The target was Immunity protein 50 of a polymorphic toxin system, from Bacillota.

Target sequence: MNQKKLVALLNEMWASVVKSFHIDILSHTISLNVKVVDNEKDDKIVFKGVSSFYFVENSGDSRLNPVDPEDGDYIELTSIDYYKNGIGKIHISSSKEIWGGEYFSSANFVLEFWEALLFIEAKSIVINGEEFLVDYPVN

Starting binder sequence: SEGFERIHKLIVKLATEAADMDVDVDTVDALKEALKDAGEYDEEMAKLIDEIVALAKVADDEDGYEAIRVLLKQVLRIVLKRERERRR

This is the structural model for those sequences.
């Protein structure tokens, strides 16, 4: 897997507009179409073998990022990054759902959307039809 | 805006240079000038650019170049937030 090429392609997608976003649990995929201001056509990103993901908008004073399409607001992909060794392990400890302790997430991709974060653990990423087999982080 | 497009291209170029562990200070200077030309170069932005320049001169490992990427994202966040506010 050519990591330098992957990182360069991901960096080119910073500050893009999210045109579509889809999670398909049955196929274990997360798909995005994004529009970079400089490009003539959309870029397509597909995460494959998605074993976990975690989305959070809670940033200080509010639980949600207020986005209003009628005011011209849009969902921005501010940044997208690959972490070969993962960003750390997310583990749930709950007295209510004790089975949750058997589950964890070790994201190797982080997407920042207009003051929200999406952590993805994926085996591969497809960018405009080119697949990069990155494998899961080793914890 | 055309000013934003220039800033965006330079930020992407620098992020890729940092990932290659080879940041060109001339590219940082170009980003500084693009920010000035767009009216984005205030005290807050100047502190970020100065930190990027300082790191670019001494970075020699992955941690140093990651710090540059973190600062580049902060520059981008500020410009994008200001761009959004101008559209309202």
């Amino acid at each position: 897997m050519n990591q330098k090429k992957l990182v360069a392609l991901l960096n080119e997608m910073w500050a893009s507009v999210v045109k579509s976003f889809h999670i398909d649990i049955l196929s274990h995929t997360i798909s995005l179409n994004v529009k970079v201001v400089d490009n003539e056509k959309d870029d397509k990103i597909v995460f494959k073998g998605v074993s976990s993901f975690y989305f959070v908008e809670n940033s200080g004073d509010s639980r949600l990022n207020p986005v209003d399409p009628e005011d011209g607001d849009y969902i921005e992909l501010t940044s997208i990054d690959y972490y070969k060794n993962g960003i750390g392990k997310i583990h749930i400890s709950s007295s209510k759902e004790i089975w949750g302790g058997e589950y964890f997430s070790s994201a190797n991709f982080v997407l920042e959307f207009w003051e929200a974060l999406l952590f993805i653990e994926a085996k591969s990423i497809v960018i405009n039809g080119e697949e990069f087999l990155v494998d899961y982080p080793v914890n | 805006s055309e000013g934003f497009e220039r800033i965006h291209k330079l930020i992407v170029k620098l992020a890729t240079e940092a990932a290659d562990m080879d940041v060109d200070v001339d590219t940082v200077d170009a980003l500084k000038e693009a920010l000035k030309d767009a009216g984005e170069y205030d005290e807050e932005m100047a502190k970020l650019i100065d930190e990027i320049v300082a790191l670019a001169k001494v970075a020699d490992d992955e941690d140093g170049y990651e710090a540059i990427r973190v600062l580049l994202k902060q520059v981008l966040r500020i410009v994008l937030k200001r761009e959004r506010e101008r559209r309202r």

Every structure and outcome here was computed, and none was measured.

## Trial 1: Positions 9 and 76

We begin with serine in place of the binder's Lys9 and tyrosine in place of its Leu76. Predicted affinity fell sharply. Lys9, on helix 1, had rested against the target's Asp38, and Leu76, on helix 4, against the target's Trp14 and Ala15. The model could not place the variant reliably. Tyrosine may have been too bulky, but either replacement could have been responsible.

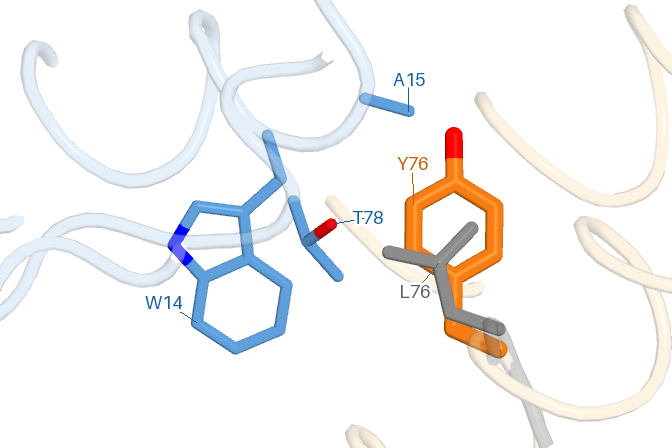
Tyrosine (orange) in place of Leu76 (gray), with the target's Trp14, Ala15 and Thr78 in blue. Dashes in these pictures mark polar contacts in a single prediction; the text follows the consensus of the predictions, so the two can differ.

## Trial 2: Position 69

Asparagine in place of Arg69, on helix 4, was predicted to impair binding. The arginine had formed a salt bridge with the target's Asp81, whereas the shorter, neutral asparagine lay against the target's Trp14. The binder's Thr16 also lost its hold on the target's Ala8 and Asn11, so the cost may have extended beyond the missing charge pair.

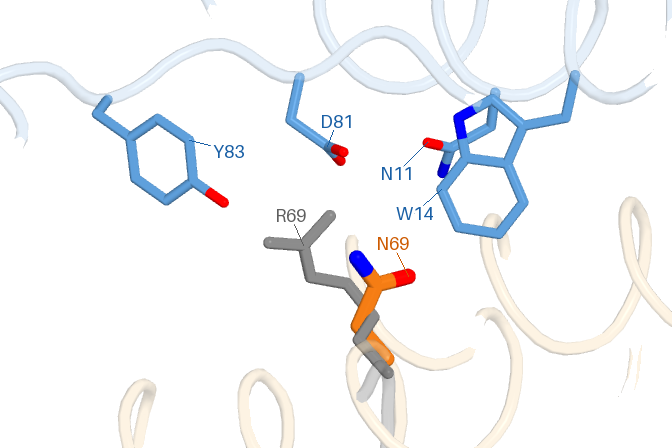
Asparagine in place of Arg69, with the target's Asn11, Trp14, Asp81 and Tyr83.

## Trial 3: Positions 73 and 87

With arginine in place of Lys73 and histidine in place of Arg87, the binder was less likely to bind, by the model. Arg73 preserved the lysine's packing against the target's Trp14 and Ser79 and its salt bridge to Asp81. His87, however, gave up a hydrogen bond to the target's Tyr74. That made position 87 the likelier cause, though neither replacement was tested alone.

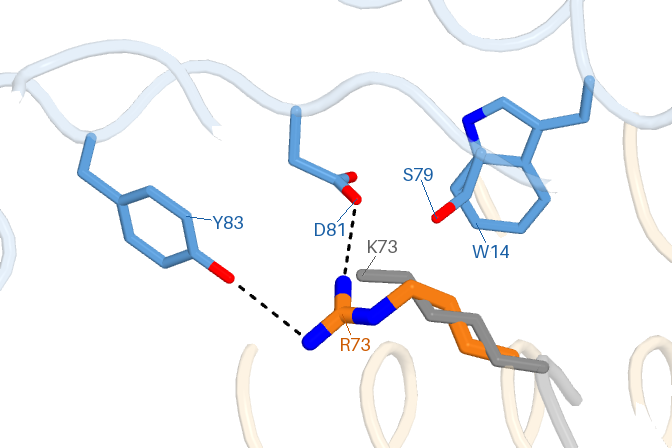
Arginine in place of Lys73, with the target's Trp14, Ser79, Asp81 and Tyr83.

## Trial 4: Positions 4, 5, 20 and 69

This trial put tyrosine in place of Phe4, proline in place of Glu5, lysine in place of Asp20 and alanine in place of Arg69. The result was a large predicted loss. Positions 4 and 20 only grazed the target, before and after. Pro5 left the target's Val37, and Ala69 could not pair with the target's Asp81. Proline lacks a backbone NH and may have disturbed helix 1, which lost contacts with the target's Asn11 and Trp14.

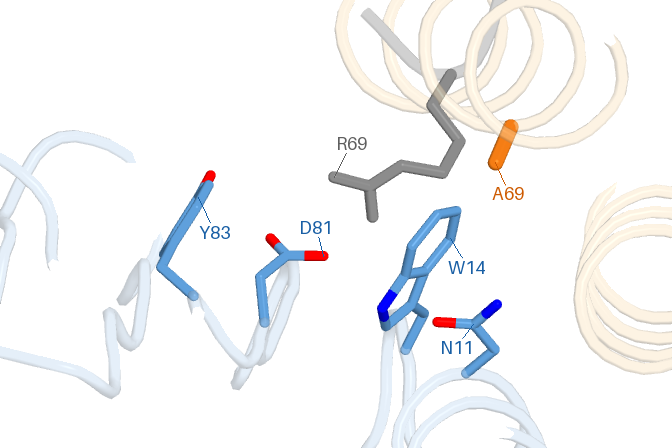
Alanine in place of Arg69, with the target's Asn11, Trp14, Asp81 and Tyr83.

## Trial 5: Positions 11 and 15

Tryptophan in place of Ile11, together with leucine in place of Ala15, lowered predicted affinity. Both helix 1 positions still touched the target's Trp14, and position 15 still met the target's Asn11. But the binder's Thr16 lost its contacts with the target's Ala8 and Asn11. Perhaps the added bulk pushed that part of the helix away.

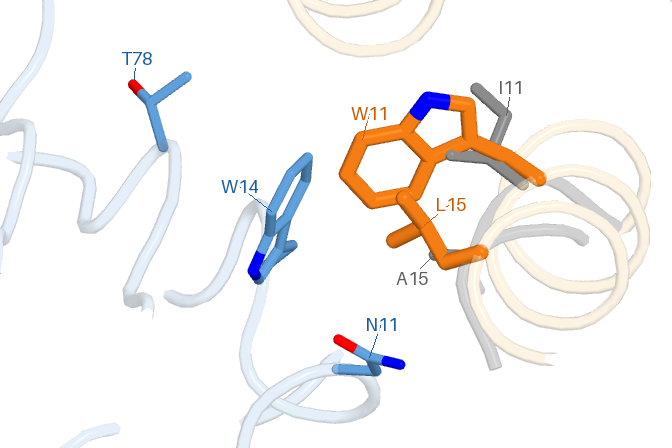
Leucine in place of Ala15 and tryptophan in place of Ile11, with the target's Asn11, Trp14 and Thr78.

## Trial 6: Positions 16 and 76

Next came glutamine in place of Thr16 and serine in place of Leu76, which were predicted to impair binding severely. No dependable bound structure emerged. Thr16 had hydrogen-bonded to the target's Asn11, which glutamine could in principle also do. Small, polar serine seemed a poorer stand-in for leucine against the target's Trp14 and Ala15, although the two effects could not be separated.

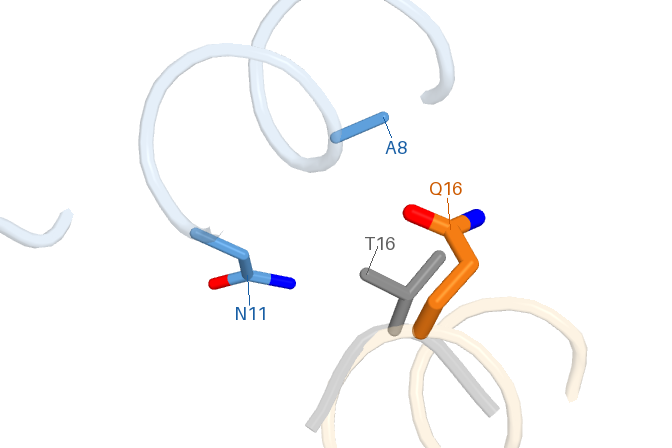
Glutamine in place of Thr16, with the target's Ala8 and Asn11.

## Trial 7: Positions 8 and 69

Glutamate in place of His8 and serine in place of Arg69 gave a predicted loss. His8 had hydrogen-bonded to the backbone of the target's Trp14. The glutamate instead sat near the target's Glu76, where like charges probably repelled. Ser69 gave up the salt bridge to the target's Asp81, and the packing along helix 1 rearranged.

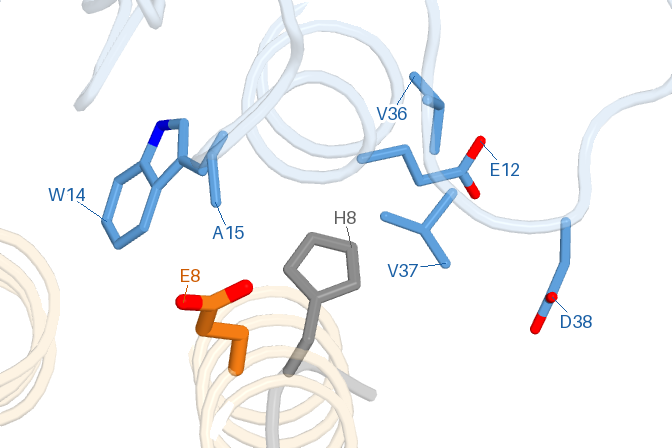
Glutamate in place of His8, with the target's Glu12, Trp14, Ala15, Val36, Val37 and Asp38.

## Trial 8: Positions 8, 77, 87 and 88

Here we had phenylalanine in place of His8, glutamine in place of Arg77, lysine in place of Arg87 and tyrosine in place of Arg88. The binder became far less likely to bind, by the model, which found no convincing way to dock it. Phenylalanine could not hydrogen-bond to the target's Trp14 backbone, and glutamine could not reproduce Arg77's salt bridge with the target's Glu112. Arg87's bond to the target's Tyr74 was also at stake, leaving the cause unresolved.

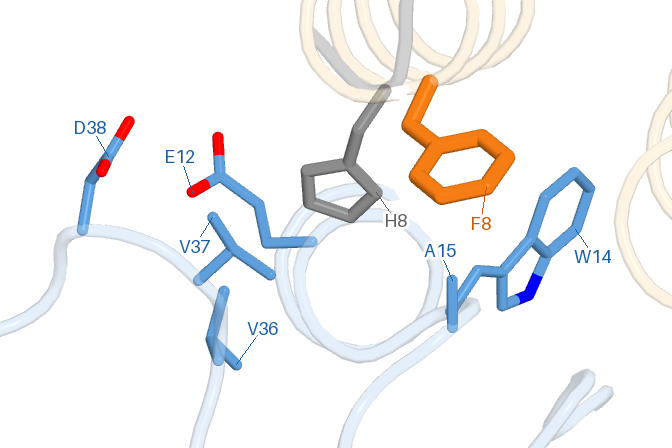
Phenylalanine in place of His8, with the target's Glu12, Trp14, Ala15, Val36, Val37 and Asp38.

## Trial 9: Positions 5 and 16

Isoleucine in place of Glu5 and asparagine in place of Thr16 were predicted to improve binding. Glu5 had touched the target's Val37 while holding a negative charge near its Asp38. Isoleucine packed against both, plausibly relieving that repulsion. Asn16 kept the threonine's contacts with the target's Ala8 and Asn11, and the binder's Asp20 gained a salt bridge to the target's Lys4. Both replacements were carried forward into the new parent sequence.

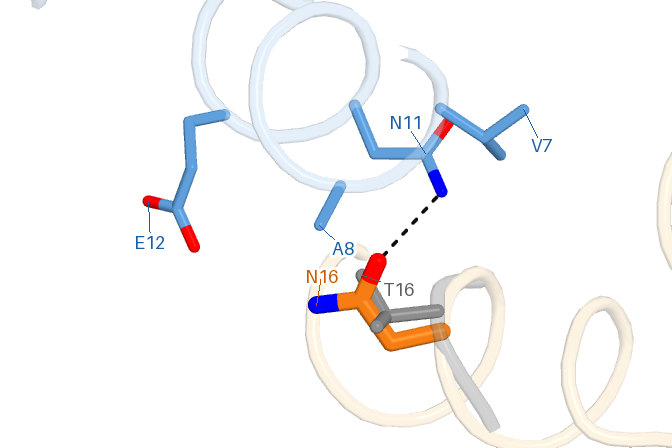
Asparagine in place of Thr16, with the target's Val7, Ala8, Asn11 and Glu12.

## Trial 10: Positions 16, 80, 87 and 88

With methionine in place of Asn16, lysine in place of Leu80, leucine in place of Arg87 and lysine in place of Arg88, predicted affinity dropped steeply. The model gave no trustworthy complex. Methionine and leucine could not supply the former hydrogen bonds to the target's Asn11 and Tyr74, and Lys80 brought a charge to where leucine had packed against the target's Ala15 and Glu76. Any of these could have contributed.

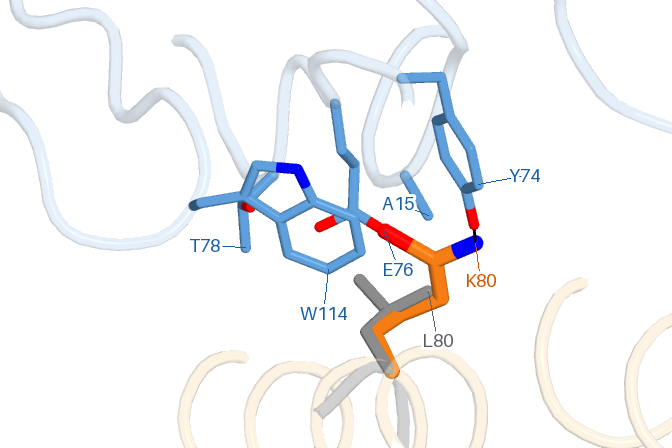
Lysine in place of Leu80, with the target's Ala15, Tyr74, Glu76, Thr78 and Trp114.

## Trial 11: Positions 73 and 77

Leucine in place of Lys73 and threonine in place of Arg77 brought a large predicted loss. Leu73 still lay against the target's Trp14 and Ser79, while Thr77 merely brushed the target's Thr78. Gone were the salt bridges to the target's Asp81 and Glu112. Packing apparently could not substitute for positive charge opposite this acidic patch.

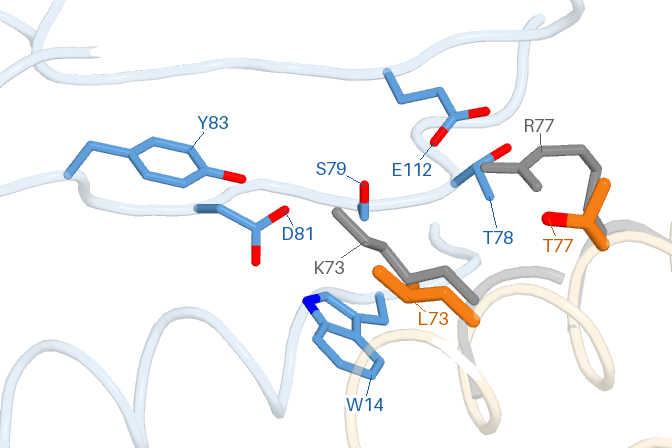
Leucine in place of Lys73 and threonine in place of Arg77, with the target's Trp14, Thr78, Ser79, Asp81, Tyr83 and Glu112.

## Trial 12: Position 84

Leucine in place of Arg84 was predicted to impair binding greatly. This helix 4 arginine had paired with the target's Glu76 while lying against its Trp114. Leucine did neither and touched the target's Tyr74 instead. The binder's Arg87 lost its hydrogen bond, and even the distant Ile5 and Lys9 lost contacts, suggesting that Arg84 helped seat the whole binder.

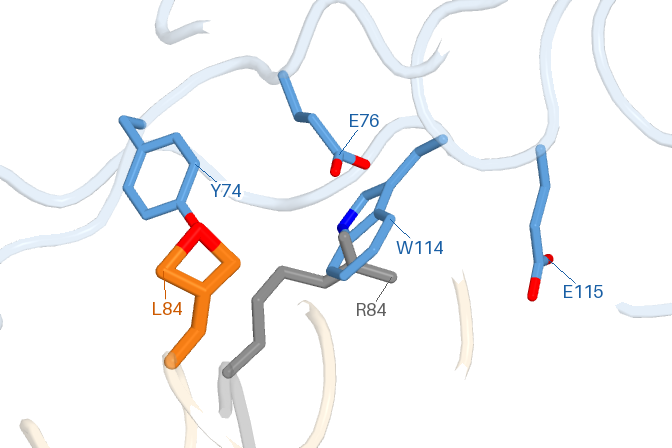
Leucine in place of Arg84, with the target's Tyr74, Glu76, Trp114 and Glu115.

## Trial 13: Position 8

Arginine in place of His8 raised predicted affinity. It kept the hydrogen bond to the target's Trp14 backbone, added one to the Glu12 backbone, and packed against the target's Ala15. A longer side chain rich in hydrogen-bond donors seemed to suit these backbone oxygens, to which the earlier glutamate and phenylalanine had nothing to donate. Arg8 joined the parent sequence.

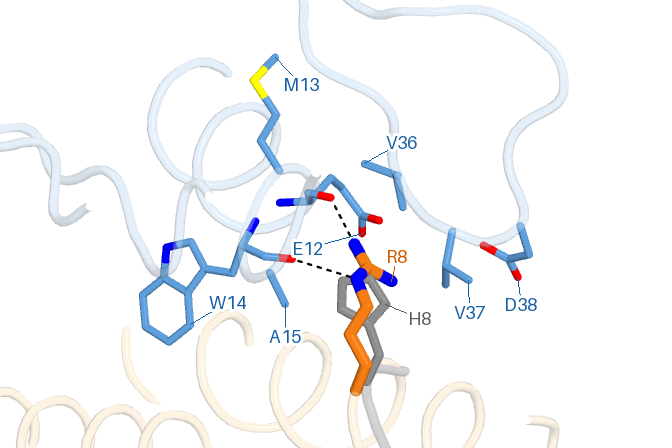
Arginine in place of His8, with the target's Glu12, Met13, Trp14, Ala15, Val36, Val37 and Asp38.

## Trial 14: Position 80

Valine in place of Leu80 made the binder less likely to bind, by the model. Leucine had spanned the target's Ala15, Glu76 and Thr78, but the shorter valine reached only Glu76. One helical turn away, the binder's Arg84 lost its salt bridge to that glutamate. Evidently reach mattered here as well as hydrophobicity.

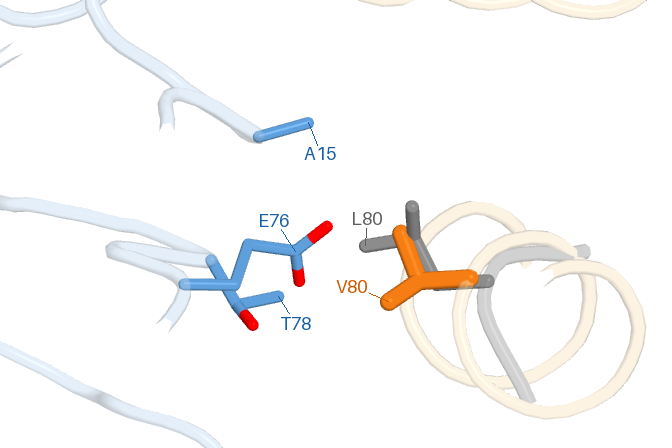
Valine in place of Leu80, with the target's Ala15, Glu76 and Thr78.

## Trial 15: Positions 4, 16, 76 and 80

This trial combined leucine in place of Phe4, glutamine in place of Asn16, methionine in place of Leu76 and glutamate in place of Leu80. Predicted affinity fell a long way. Gln16 kept the hydrogen bond to the target's Asn11 and added one to its Ala8 backbone. However, Leu4 made no lasting contact, and Met76 retained only the target's Ala15. Glu80, a likely offender, put negative charge beside the target's Glu76, and the binder's Arg84 again lost its salt bridge.

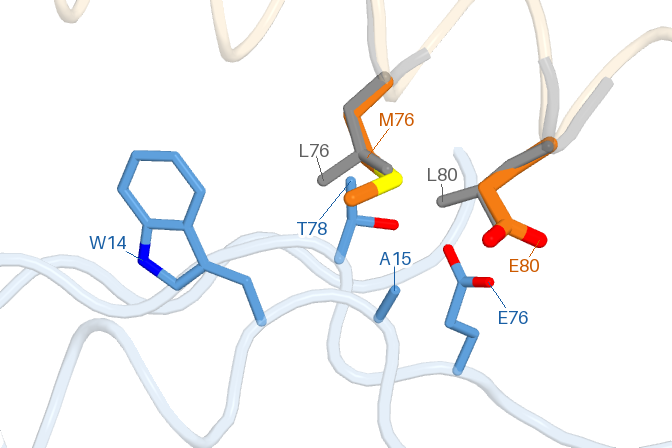
Glutamate in place of Leu80 and methionine in place of Leu76, with the target's Trp14, Ala15, Glu76 and Thr78.

## Trial 16: Positions 53 and 76

Leucine in place of Val53 and isoleucine in place of Leu76 left predicted affinity essentially unchanged. Position 53, on helix 3, stayed clear of the target. Ile76 kept the target's Ala15 but let go of Trp14 and Thr78, while the binder's Phe4 settled against the target's Val37, perhaps compensating. Neither replacement was adopted from this trial.

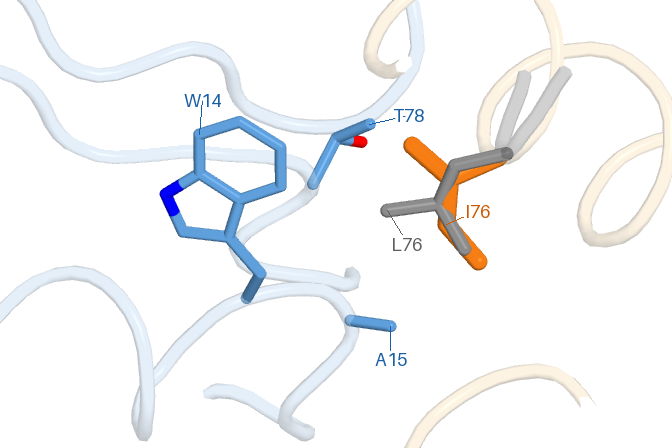
Isoleucine in place of Leu76, with the target's Trp14, Ala15 and Thr78.

## Trial 17: Positions 66, 69, 76 and 83

Methionine in place of Glu66, asparagine in place of Arg69, isoleucine in place of Leu76 and arginine in place of Glu83 gave a predicted gain, and all were kept. The contacts did not explain it. Met66 only skimmed the target's Tyr83, and Arg83 made no steady contact. Asn69 stayed against the target's Trp14 but gave up bonds to Asn11 and Asp81, and Ile76 behaved as in trial 16. Removing the glutamates may have suited the acidic target surface and offset asparagine's earlier cost, but no variant isolated that.

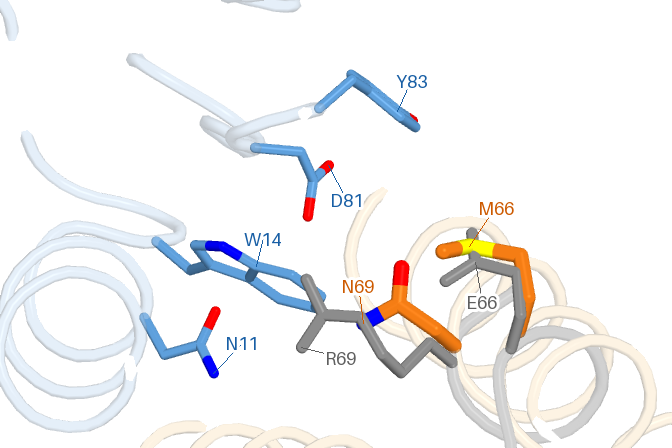
Asparagine in place of Arg69 and methionine in place of Glu66, with the target's Asn11, Trp14, Asp81 and Tyr83.

## What the predictions favored

The best design came from trial 17, with a confidently modelled interface and predicted affinity far above the start. It carried Ile5, Arg8, Asn16, Met66, Asn69, Ile76 and Arg83.

Final binder sequence: SEGFIRIRKLIVKLANEAADMDVDVDTVDALKEALKDAGEYDEEMAKLIDEIVALAKVADDEDGYMAINVLLKQVIRIVLKRRRERRR

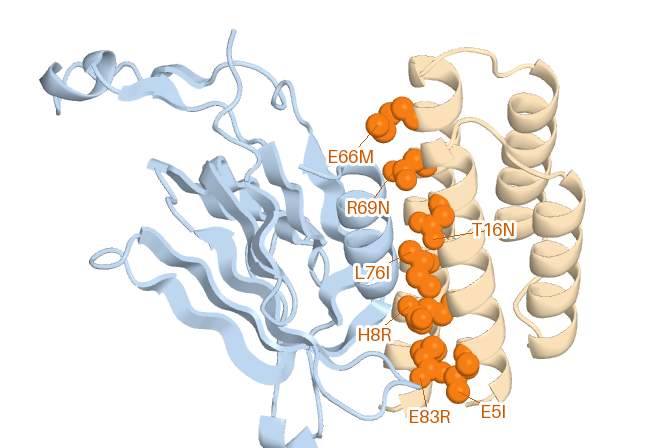
The final complex, with the target in pale blue, the binder in pale orange and the side chains that differ from the start as orange spheres.

So what did this target want? On the binder's helix 4, the predictions favored positive side chains at 73, 77 and 84, facing the target's Asp81, Glu112 and Glu76, with Arg84 the most directly supported. They also favored leucine at 80, leucine or isoleucine at 76, and arginine at 87 beside the target's Tyr74. The charge at 69 was dispensable only alongside other replacements.

On helix 1, they favored arginine at 8, bonding to the target's backbone, and the pairing of hydrophobic Ile5 against the target's Val37 with polar Asn16 at its Asn11. The binder's Ile11 and Ala15 were better left at their original size against the target's Trp14.

The things to avoid, by these predictions, were negative charge near the target's Asp38 or Glu76, a shorter side chain at 80, neutral replacements for the salt-bridging residues at 73, 77 and 84, and probably proline within helix 1.